# Antibody replacements against a Bradyrhizobium mobilization protein

The target was a mobilization protein from an unclassified Bradyrhizobium.

Target sequence: MDTTETKPKRIKRTPEQRLTALAAETARVEAEIQARDEREAKVVGAVVIRWAYDSPANAKQLVSIIDNDGLPDVDLRRVTDLLGRLHIFSMRQDPVPPTETEHS

Starting antibody Fv, numbered sequentially along each chain: VH: QVQLVQSGAEVKKPGSSVKVSCKASGYTFTDRPINWVRQAPGQGLEWMGEINPESGNTYYNEKFKAKATITADKSTSTAYMELSSLRSEDTAVYYCARLGNYDRFEMDYWGQGTTVTVSS VL: DIQMTQSPSSLSASVGDRVTITCRASQDISKYVNWYQQKPGKAPKLLIYYARLLQSGVPSRFSGSGSGTDFTFTISSLQPEDIATYFCQQDYSYLPTFGGGTKVEIK

Co-folded model of the target and the binder:
């Protein structure tokens, strides 16, 4: 018991038009894979950063992992603020105390 | 264009005090800490202290804690350092410098320096 | 306090020479080293931060490297305008400290 709707009439394409359509479909699929991979990286990155703030030791470990990865300078610049925050957190045992003349 | 402009050179007698100013422009004054660094003649650089201009919180090198008082005025975008009970050893160039941000401690912009000479 | 031992204290080199300056920290400071240039009569200028990152507007002949306790600053091809004293500085601790400086002169 097959029910079939009329398929759209197939338009003949030149070989060159078929290559263009395949290239466009390949590009769409590649973009979907990239978007999925980026979503996964974002979620895992957030989890790892939260874990780093569980303790000063974890923060030091994440800094070490990033420093040893061999990141290009452009990527390292993008994370220097994070590395700074992790470092500040990792030093919580010995903060410099504020002075008695504090005010805003 | 970020700029830190310091007050002019001072010649002071021992036992007096001096107040050095550091006026910031080209950025939001409260977005970055201001640091003070001294350089005695022919010598290297010594960090003296820091102010968070938003909160007014200060942090000092213990070496200078009894010597220096660091303040800031948000309304004029100006940081100050007052040196008390001046001695000949306080003869130096005093710099203010801005940090890269609250998460980083590199000094990315410096004032031109203020020469303080303490002599009889 | 973290001591930064900088060497040499001075050097003299020809235009075009490769110049290398070192700093040693008294403890592991990861990559928390900055390098500053101070020309005669001028304020210091930041060149390198986080051991190896070039500050905006700084010529690419300047570079830095190292981690832990041993750090190197390099000028790949010395230029006449590079006559200056160079300082390393650690920003690992809440008490930043500077190396003693290296005076670079042209022969």
């Amino acid at each position: 018991m097959d029910t079939t709707e009329t398929k759209p009439k197939r338009i003949k394409r030149t070989p060159e038009q078929r290559l263009t359509a395949l290239a466009a479909e390949t590009a769409r699929v590649e973009a979907e894979i990239q978007a999925r991979d980026e979503r996964e990286a974002k979620v895992v990155g957030a989890v790892v950063i939260r874990w780093a703030y569980d303790s000063p030791a974890n923060a030091k470990q994440l800094v070490s992992i990033i420093d040893n990865d061999g990141l290009p300078d452009v990527d390292l610049r993008r994370v220097t603020d994070l590395l700074g925050r992790l470092h500040i957190f990792s030093m919580r045992q010995d903060p410099v105390p504020p002075t008695e003349t504090e005010h805003s | 264009q970020v700029q830190l402009v310091q007050s002019g050179a001072e010649v002071k007698k021992p036992g007096s005090s001096v107040k050095v100013s550091c006026k910031a422009s080209g950025y939001t004054f409260t977005d970055r800490p201001i640091n003070w660094v001294r350089q005695a003649p022919g010598q290297g650089l010594e960090w003296m202290g820091e102010i968070n201009p938003e909160s007014g919180n200060t942090y000092y090198n213990e070496k200078f804690k009894a010597k220096a008082t660091i303040t800031a005025d948000k309304s004029t975008s100006t940081a100050y350092m007052e040196l008390s009970s001046l001695r000949s050893e306080d003869t130096a160039v005093y710099y203010c410098a801005r940090l890269g941000n609250y998460d980083r401690f590199e000094m990315d912009y410096w004032g031109q320096g203020t020469t303080v000479t303490v002599s009889s | 306090d973290i001591q930064m031992t900088q060497s040499p204290s001075s050097l003299s080199a020809s235009v075009g020479d490769r110049v290398t300056i070192t700093c040693r920290a008294s403890q592991d400071i990861s990559k928390y080293v900055n390098w500053y240039q101070q020309k005669p009569g001028k304020a210091p200028k930041l060149l390198i931060y986080y051991a190896r990152l070039l500050q905006s507007g700084v010529p690419s002949r300047f570079s830095g490297s190292g981690s832990g306790t041993d750090f190197t600053f390099t000028i790949s091809s010395l230029q006449p305008e590079d006559i200056a004293t160079y300082f390393c500085q650690q920003d690992y601790s809440y008490l930043p400290t500077f190396g003693g400086g290296t005076k670079v002169e042209i022969k």

All structures and binding effects described here were predicted by computer, and none was measured.

## Heavy S to N at position 55 and G to H at 100; light R to K at 52

This mutant was predicted to bind far worse than its parent, the starting design. Light R52 had formed a salt bridge with target D73, hydrogen-bonded to the L71 backbone and rested against L76. The two heavy positions had contributed little. No reliable pose emerged, leaving the cause unclear.

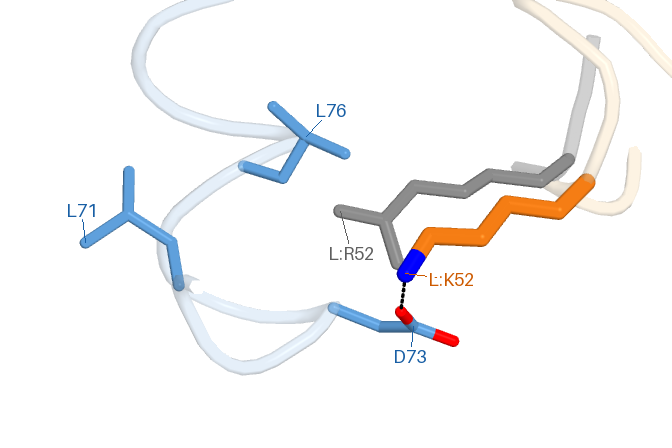
Light R to K at position 52 near target L71, D73 and L76, with the old side chain gray, the new one orange and target residues blue. Only one of the repeated predictions is pictured each time, with dashes for its possible hydrogen bonds; the discussion ignores those that don't recur across predictions.

## Light Y to W at position 50, L to V at 53 and D to G at 91

These replacements severely impaired predicted binding. In CDR-L2, light Y50 had hydrogen-bonded to target D67 and packed against L76 and L83, while light L53 lay against target D73, L76 and R77. Light D91 had no stable partner. Bulkier tryptophan and shorter valine may have fitted poorly, but the mutant's pose was too uncertain to tell.

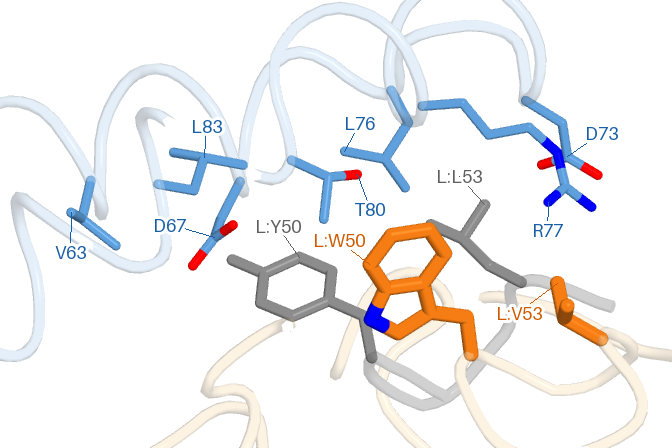
Light Y to W at position 50 and L to V at 53, near target D67, L76 and L83.

## Heavy G to S at position 56, Y to M at 59 and Y to I at 102

The mutant underperformed badly in silico and had no dependable pose. Heavy G56 had only grazed target E102, heavy Y102 had brushed target I88, and heavy Y59 had lacked a steady contact. Such faint contacts did not explain the loss.

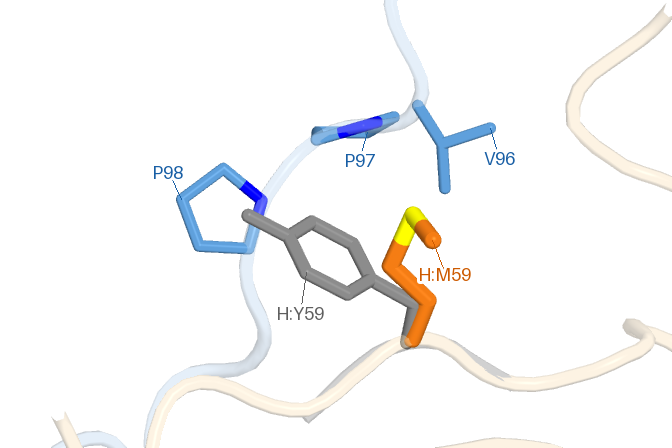
Heavy Y to M at position 59, overlaid on the parent's pose near target V96, P97 and P98.

## Heavy S to N at position 55; light K to R at 31 and Y to F at 32

This combination was predicted to bind more tightly and became the parent. Light R31 held target D67 and its backbone as lysine had, keeping a positive charge beside an acid. Light F32 still packed against target H87 but gave up tyrosine's hydrogen bond to the L83 backbone, suggesting that the ring mattered more than the hydroxyl.

Heavy N55 made no lasting contact, and light L54 lost a backbone hydrogen bond to target R77. The contacts offered no clear source for the gain.

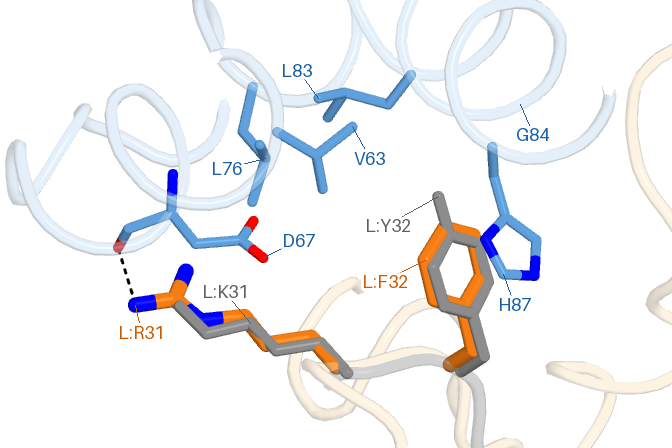
Light Y to F at position 32 and K to R at 31, near target D67, L83 and H87.

## Heavy N to S at position 57; light Y to E at 49 and Y to K at 50

Predicted binding was much weaker, with no trustworthy pose. Heavy N57 and the framework residue light Y49 had hardly touched the target. Light Y50 was the likelier suspect: lysine could complement target D67 in charge, but offered no ring to cover L76 and L83.

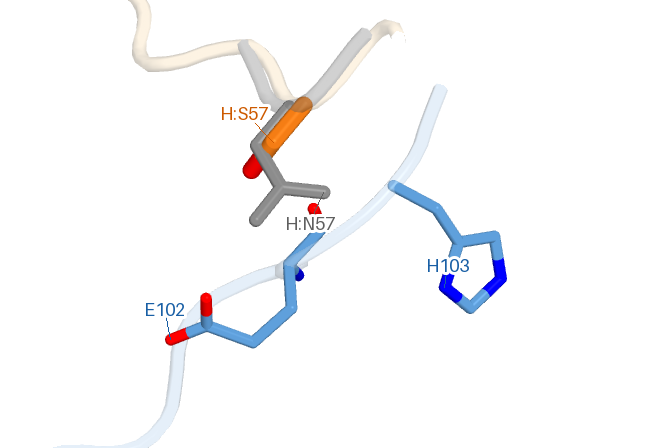
Heavy N to S at position 57, overlaid on the parent's pose near target E102 and H103.

## Heavy Y to L at position 102; light F to P at 32 and Y to K at 50

The mutant ranked far worse and could not be placed reliably. Heavy Y102 had been marginal, but the light replacements removed the rings lying against target H87, L76 and L83. Proline may also have distorted CDR-L1 by restricting its backbone.

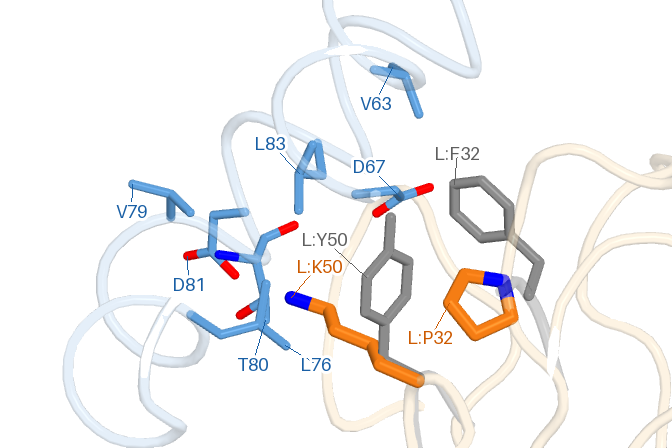
Light Y to K at position 50 and F to P at 32, overlaid on the parent's pose near target D67, L76 and L83.

## Light F to L at position 32, Y to K at 50 and Y to S at 92

Together these were predicted to impair binding sharply. Light F32 and Y92 had both packed against target H87, and Y92's backbone had hydrogen-bonded to it. Leucine and serine probably could not supply the same flat surfaces, though the uncertain pose and the simultaneous loss of light Y50 prevented a firm explanation.

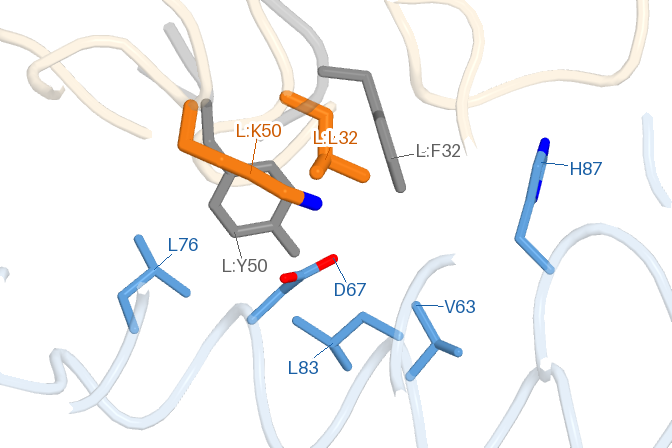
Light Y to K at position 50 and F to L at 32, near target D67, L83 and H87.

## Heavy Y to F at position 59, G to H at 100 and D to E at 103

This mutant outperformed the parent in silico and took its place. In CDR-H3, heavy E103 kept aspartate's salt bridge and packing with target R85, along with its unfavorable closeness to the acidic D81. Heavy H100 just reached target D81, while heavy F59 lost tyrosine's contact with target E100. These small shifts did not reveal which replacement helped.

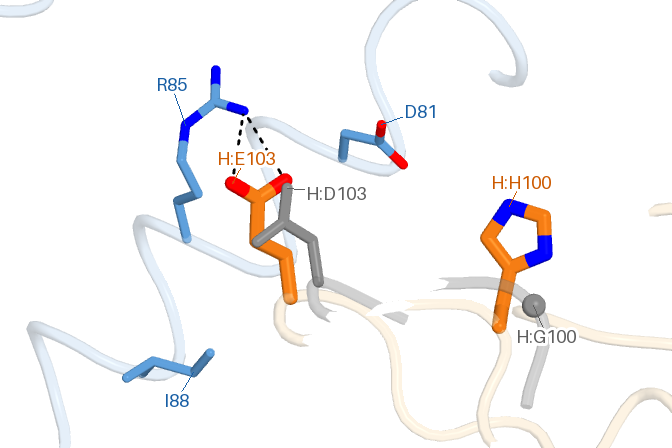
Heavy D to E at position 103 and G to H at 100, near target D81, R85 and I88.

## Heavy N to K at position 57; light R to K at 31 and F to S at 32

The mutant was predicted to bind much more weakly. Light K31 retained the contacts with target D67, and heavy position 57 remained peripheral, but light S32 no longer reached target H87.

CDR-H3 gained packing against target G84 and I88, yet heavy E103 lost its salt bridge to target R85 and heavy R104 lost a hydrogen bond to target T80. Removing the ring at light 32 may have unsettled the wider interface.

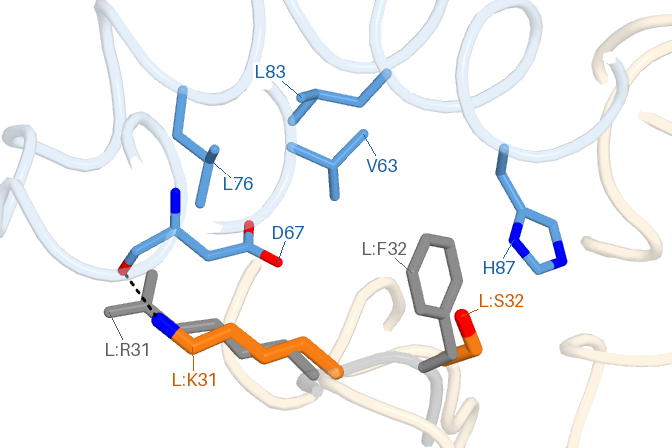
Light R to K at position 31 and F to S at 32, near target D67 and H87.

## Light F to S at position 32, Y to P at 49 and L to R at 53

These replacements ranked far worse, and no credible pose remained. Serine again removed the ring beside target H87. Arginine at light 53 put a positive charge where leucine had packed against target L76 and the positive R77, while proline at light 49 could have strained the framework. Any of the three might have contributed.

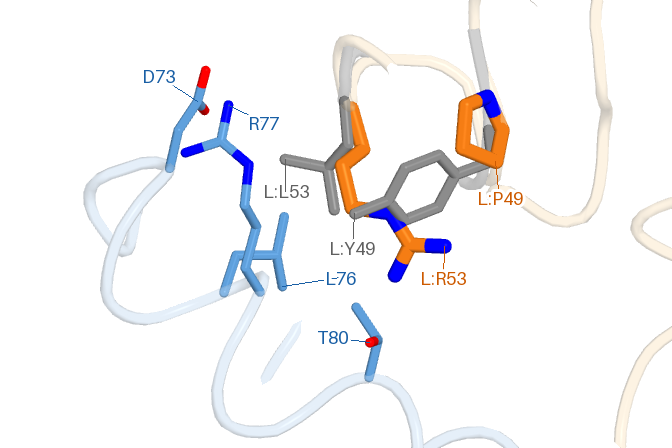
Light L to R at position 53 and Y to P at 49, overlaid on the parent's pose near target D73, L76 and R77.

## Heavy N to Y at position 55; light Y to T at 50 and S to D at 93

In silico, this mutant underperformed by a wide margin and lacked a reliable pose. Neither heavy N55 nor light S93 had held the target steadily, so suspicion fell on light 50. Threonine has a hydroxyl but was probably too short to span target D67, L76 and L83 as tyrosine had.

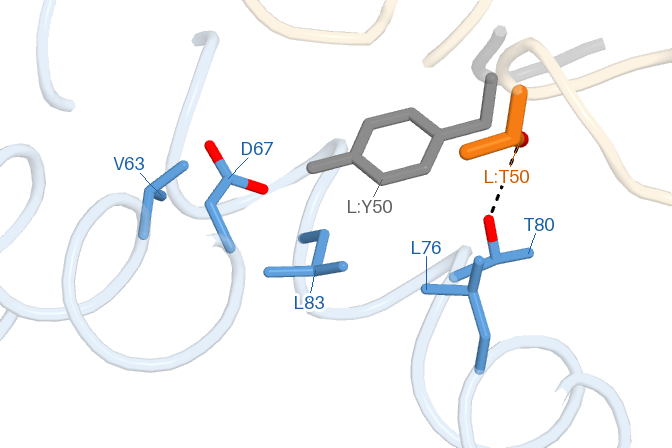
Light Y to T at position 50, near target D67, L76 and L83.

## Heavy E to D at position 103; light R to K at 52 and P to F at 96

This set was predicted to improve binding and was carried forward. Heavy D103 preserved the salt bridge to target R85. Light K52 kept the salt bridge to target D73 and the packing on L76, losing arginine's hydrogen bond to the L71 backbone.

Light F96 made no steady target contact. Nearby, light Y92 took over from light Y94 against target M91, and light S30 lost its hydrogen bond to target D67. An indirect effect on CDR-L3 was possible but unproven.

All three replacements from the first mutant were now in the parent, so none was harmful in every setting.

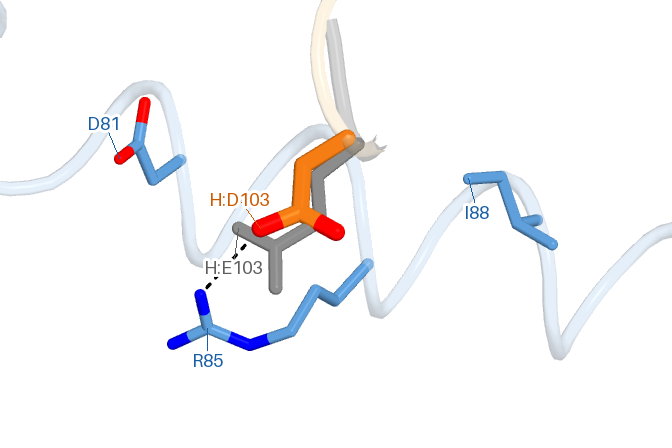
Heavy E to D at position 103, near target D81, R85 and I88.

## Heavy R to H at position 32 and F to Y at 59; light Y to L at 94

Predicted binding was essentially unchanged, and the parent stayed. Neither heavy position engaged the target steadily before or after. Light L94 gained a contact with target M91 as light Y92 lost its own, perhaps an even hydrophobic trade.

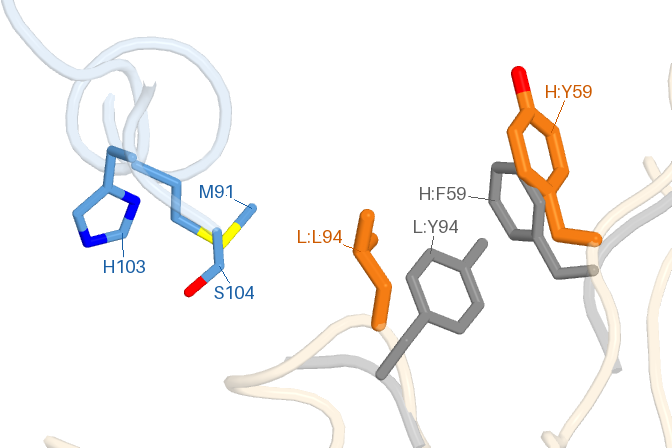
Light Y to L at position 94 and heavy F to Y at 59, with target M91, H103 and S104.

## Heavy D to R at position 103 and F to Y at 105; light Y to M at 94

This mutant was predicted to bind worse. Heavy R103 gained a salt bridge with target D81 but put a positive charge beside R85, aspartate's former partner. Heavy Y105 still packed against target I88, light M94 found no stable contact, and the pose shifted. Pairing with target R85 may have been worth more than pairing with D81, which heavy R104 had already engaged in the parent.

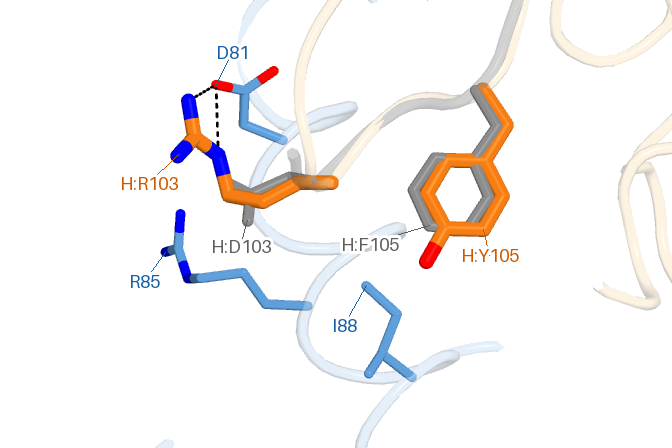
Heavy D to R at position 103 and F to Y at 105, near target D81, R85 and I88.

## Heavy R to Q at position 104; light R to K at 31 and K to R at 52

The combination ranked worse than the parent. Heavy Q104 kept the hydrogen bond to target T80 and added one to the D81 backbone, but being neutral, it lost the salt bridge to D81. Light K31 lacked the salt bridge that R31 made with target D67 in this parent.

Light R52 traded packing on target L76 for a hydrogen bond to the L71 backbone, and light S30 regained its bond to target D67. The added hydrogen bonds apparently did not offset the lost charge pairs.

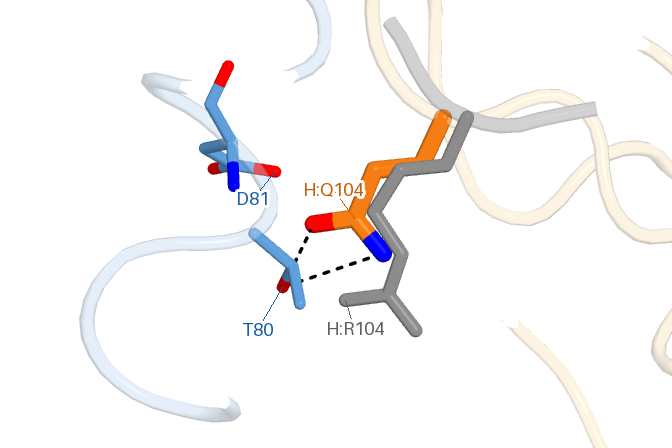
Heavy R to Q at position 104, near target T80 and D81.

## Heavy Y to S at position 102; light Y to M at 50 and Y to Q at 92

These replacements were predicted to bind far more weakly. Light M50 packed against target T80 and L83 but lost D67 and L76, and light R31 lost its hydrogen bond to the target D67 backbone. Light Q92 held target H87 but not M91, while heavy S102 still only skimmed target I88.

New contacts from light S30, R31 and Y49 evidently did not compensate. Methionine probably supplied only part of tyrosine's hydrophobic packing, and it had no hydroxyl.

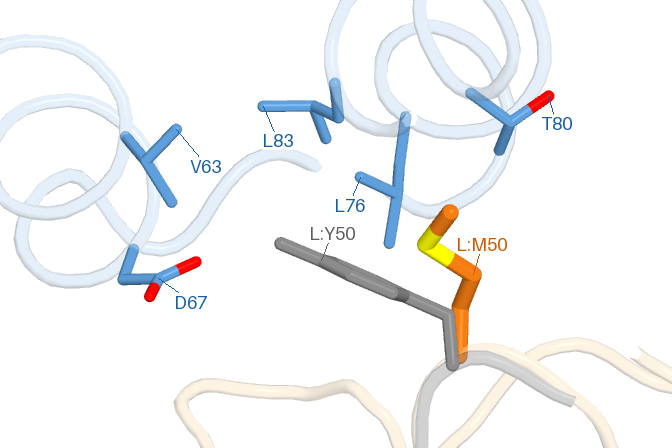
Light Y to M at position 50, near target D67, L76, T80 and L83.

## What this target wants from a binder

The best design came from the twelfth mutant. It ranked far better than the start and had a confidently predicted interface. It carried heavy N55, F59 and H100 and light R31, F32, K52 and F96, with heavy 103 back at its original aspartate.

Final sequence: VH: QVQLVQSGAEVKKPGSSVKVSCKASGYTFTDRPINWVRQAPGQGLEWMGEINPENGNTFYNEKFKAKATITADKSTSTAYMELSSLRSEDTAVYYCARLHNYDRFEMDYWGQGTTVTVSS VL: DIQMTQSPSSLSASVGDRVTITCRASQDISRFVNWYQQKPGKAPKLLIYYAKLLQSGVPSRFSGSGSGTDFTFTISSLQPEDIATYFCQQDYSYLFTFGGGTKVEIK

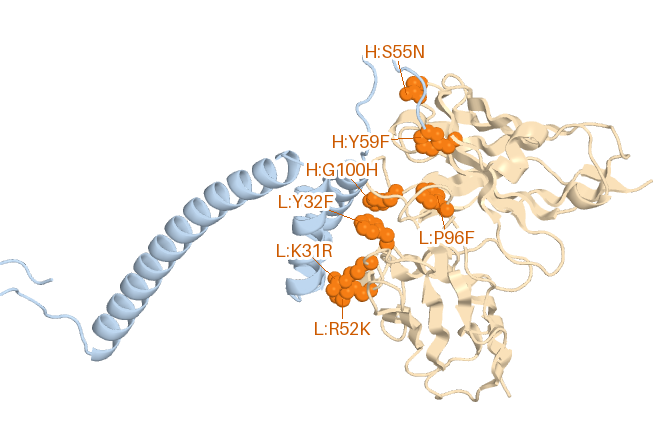
The final complex, with the target pale blue, the binder pale orange and side chains that differ from the start as orange spheres.

The predictions favor aromatic and hydrophobic side chains along the target's helices. Light Y50 both covers target L76 and L83 and hydrogen-bonds to D67. Light F32 and Y92 meet target H87, light L53 rests on target L76 and R77, and heavy F105 packs against target I88.

Around these, the predictions favor matched charges: light R31 for target D67, light K52 for target D73, heavy R104 for target D81, and aspartate or glutamate at heavy 103 for target R85. Heavy N101 adds a hydrogen bond to target D81.

Because replacements always came in threes, individual effects remain inferences. Still, every mutant that replaced light Y50 or L53, or removed the ring at light 32, ranked far worse. The predictions favor avoiding those changes, and keeping the charges at heavy 103 and 104 from being reversed or neutralized.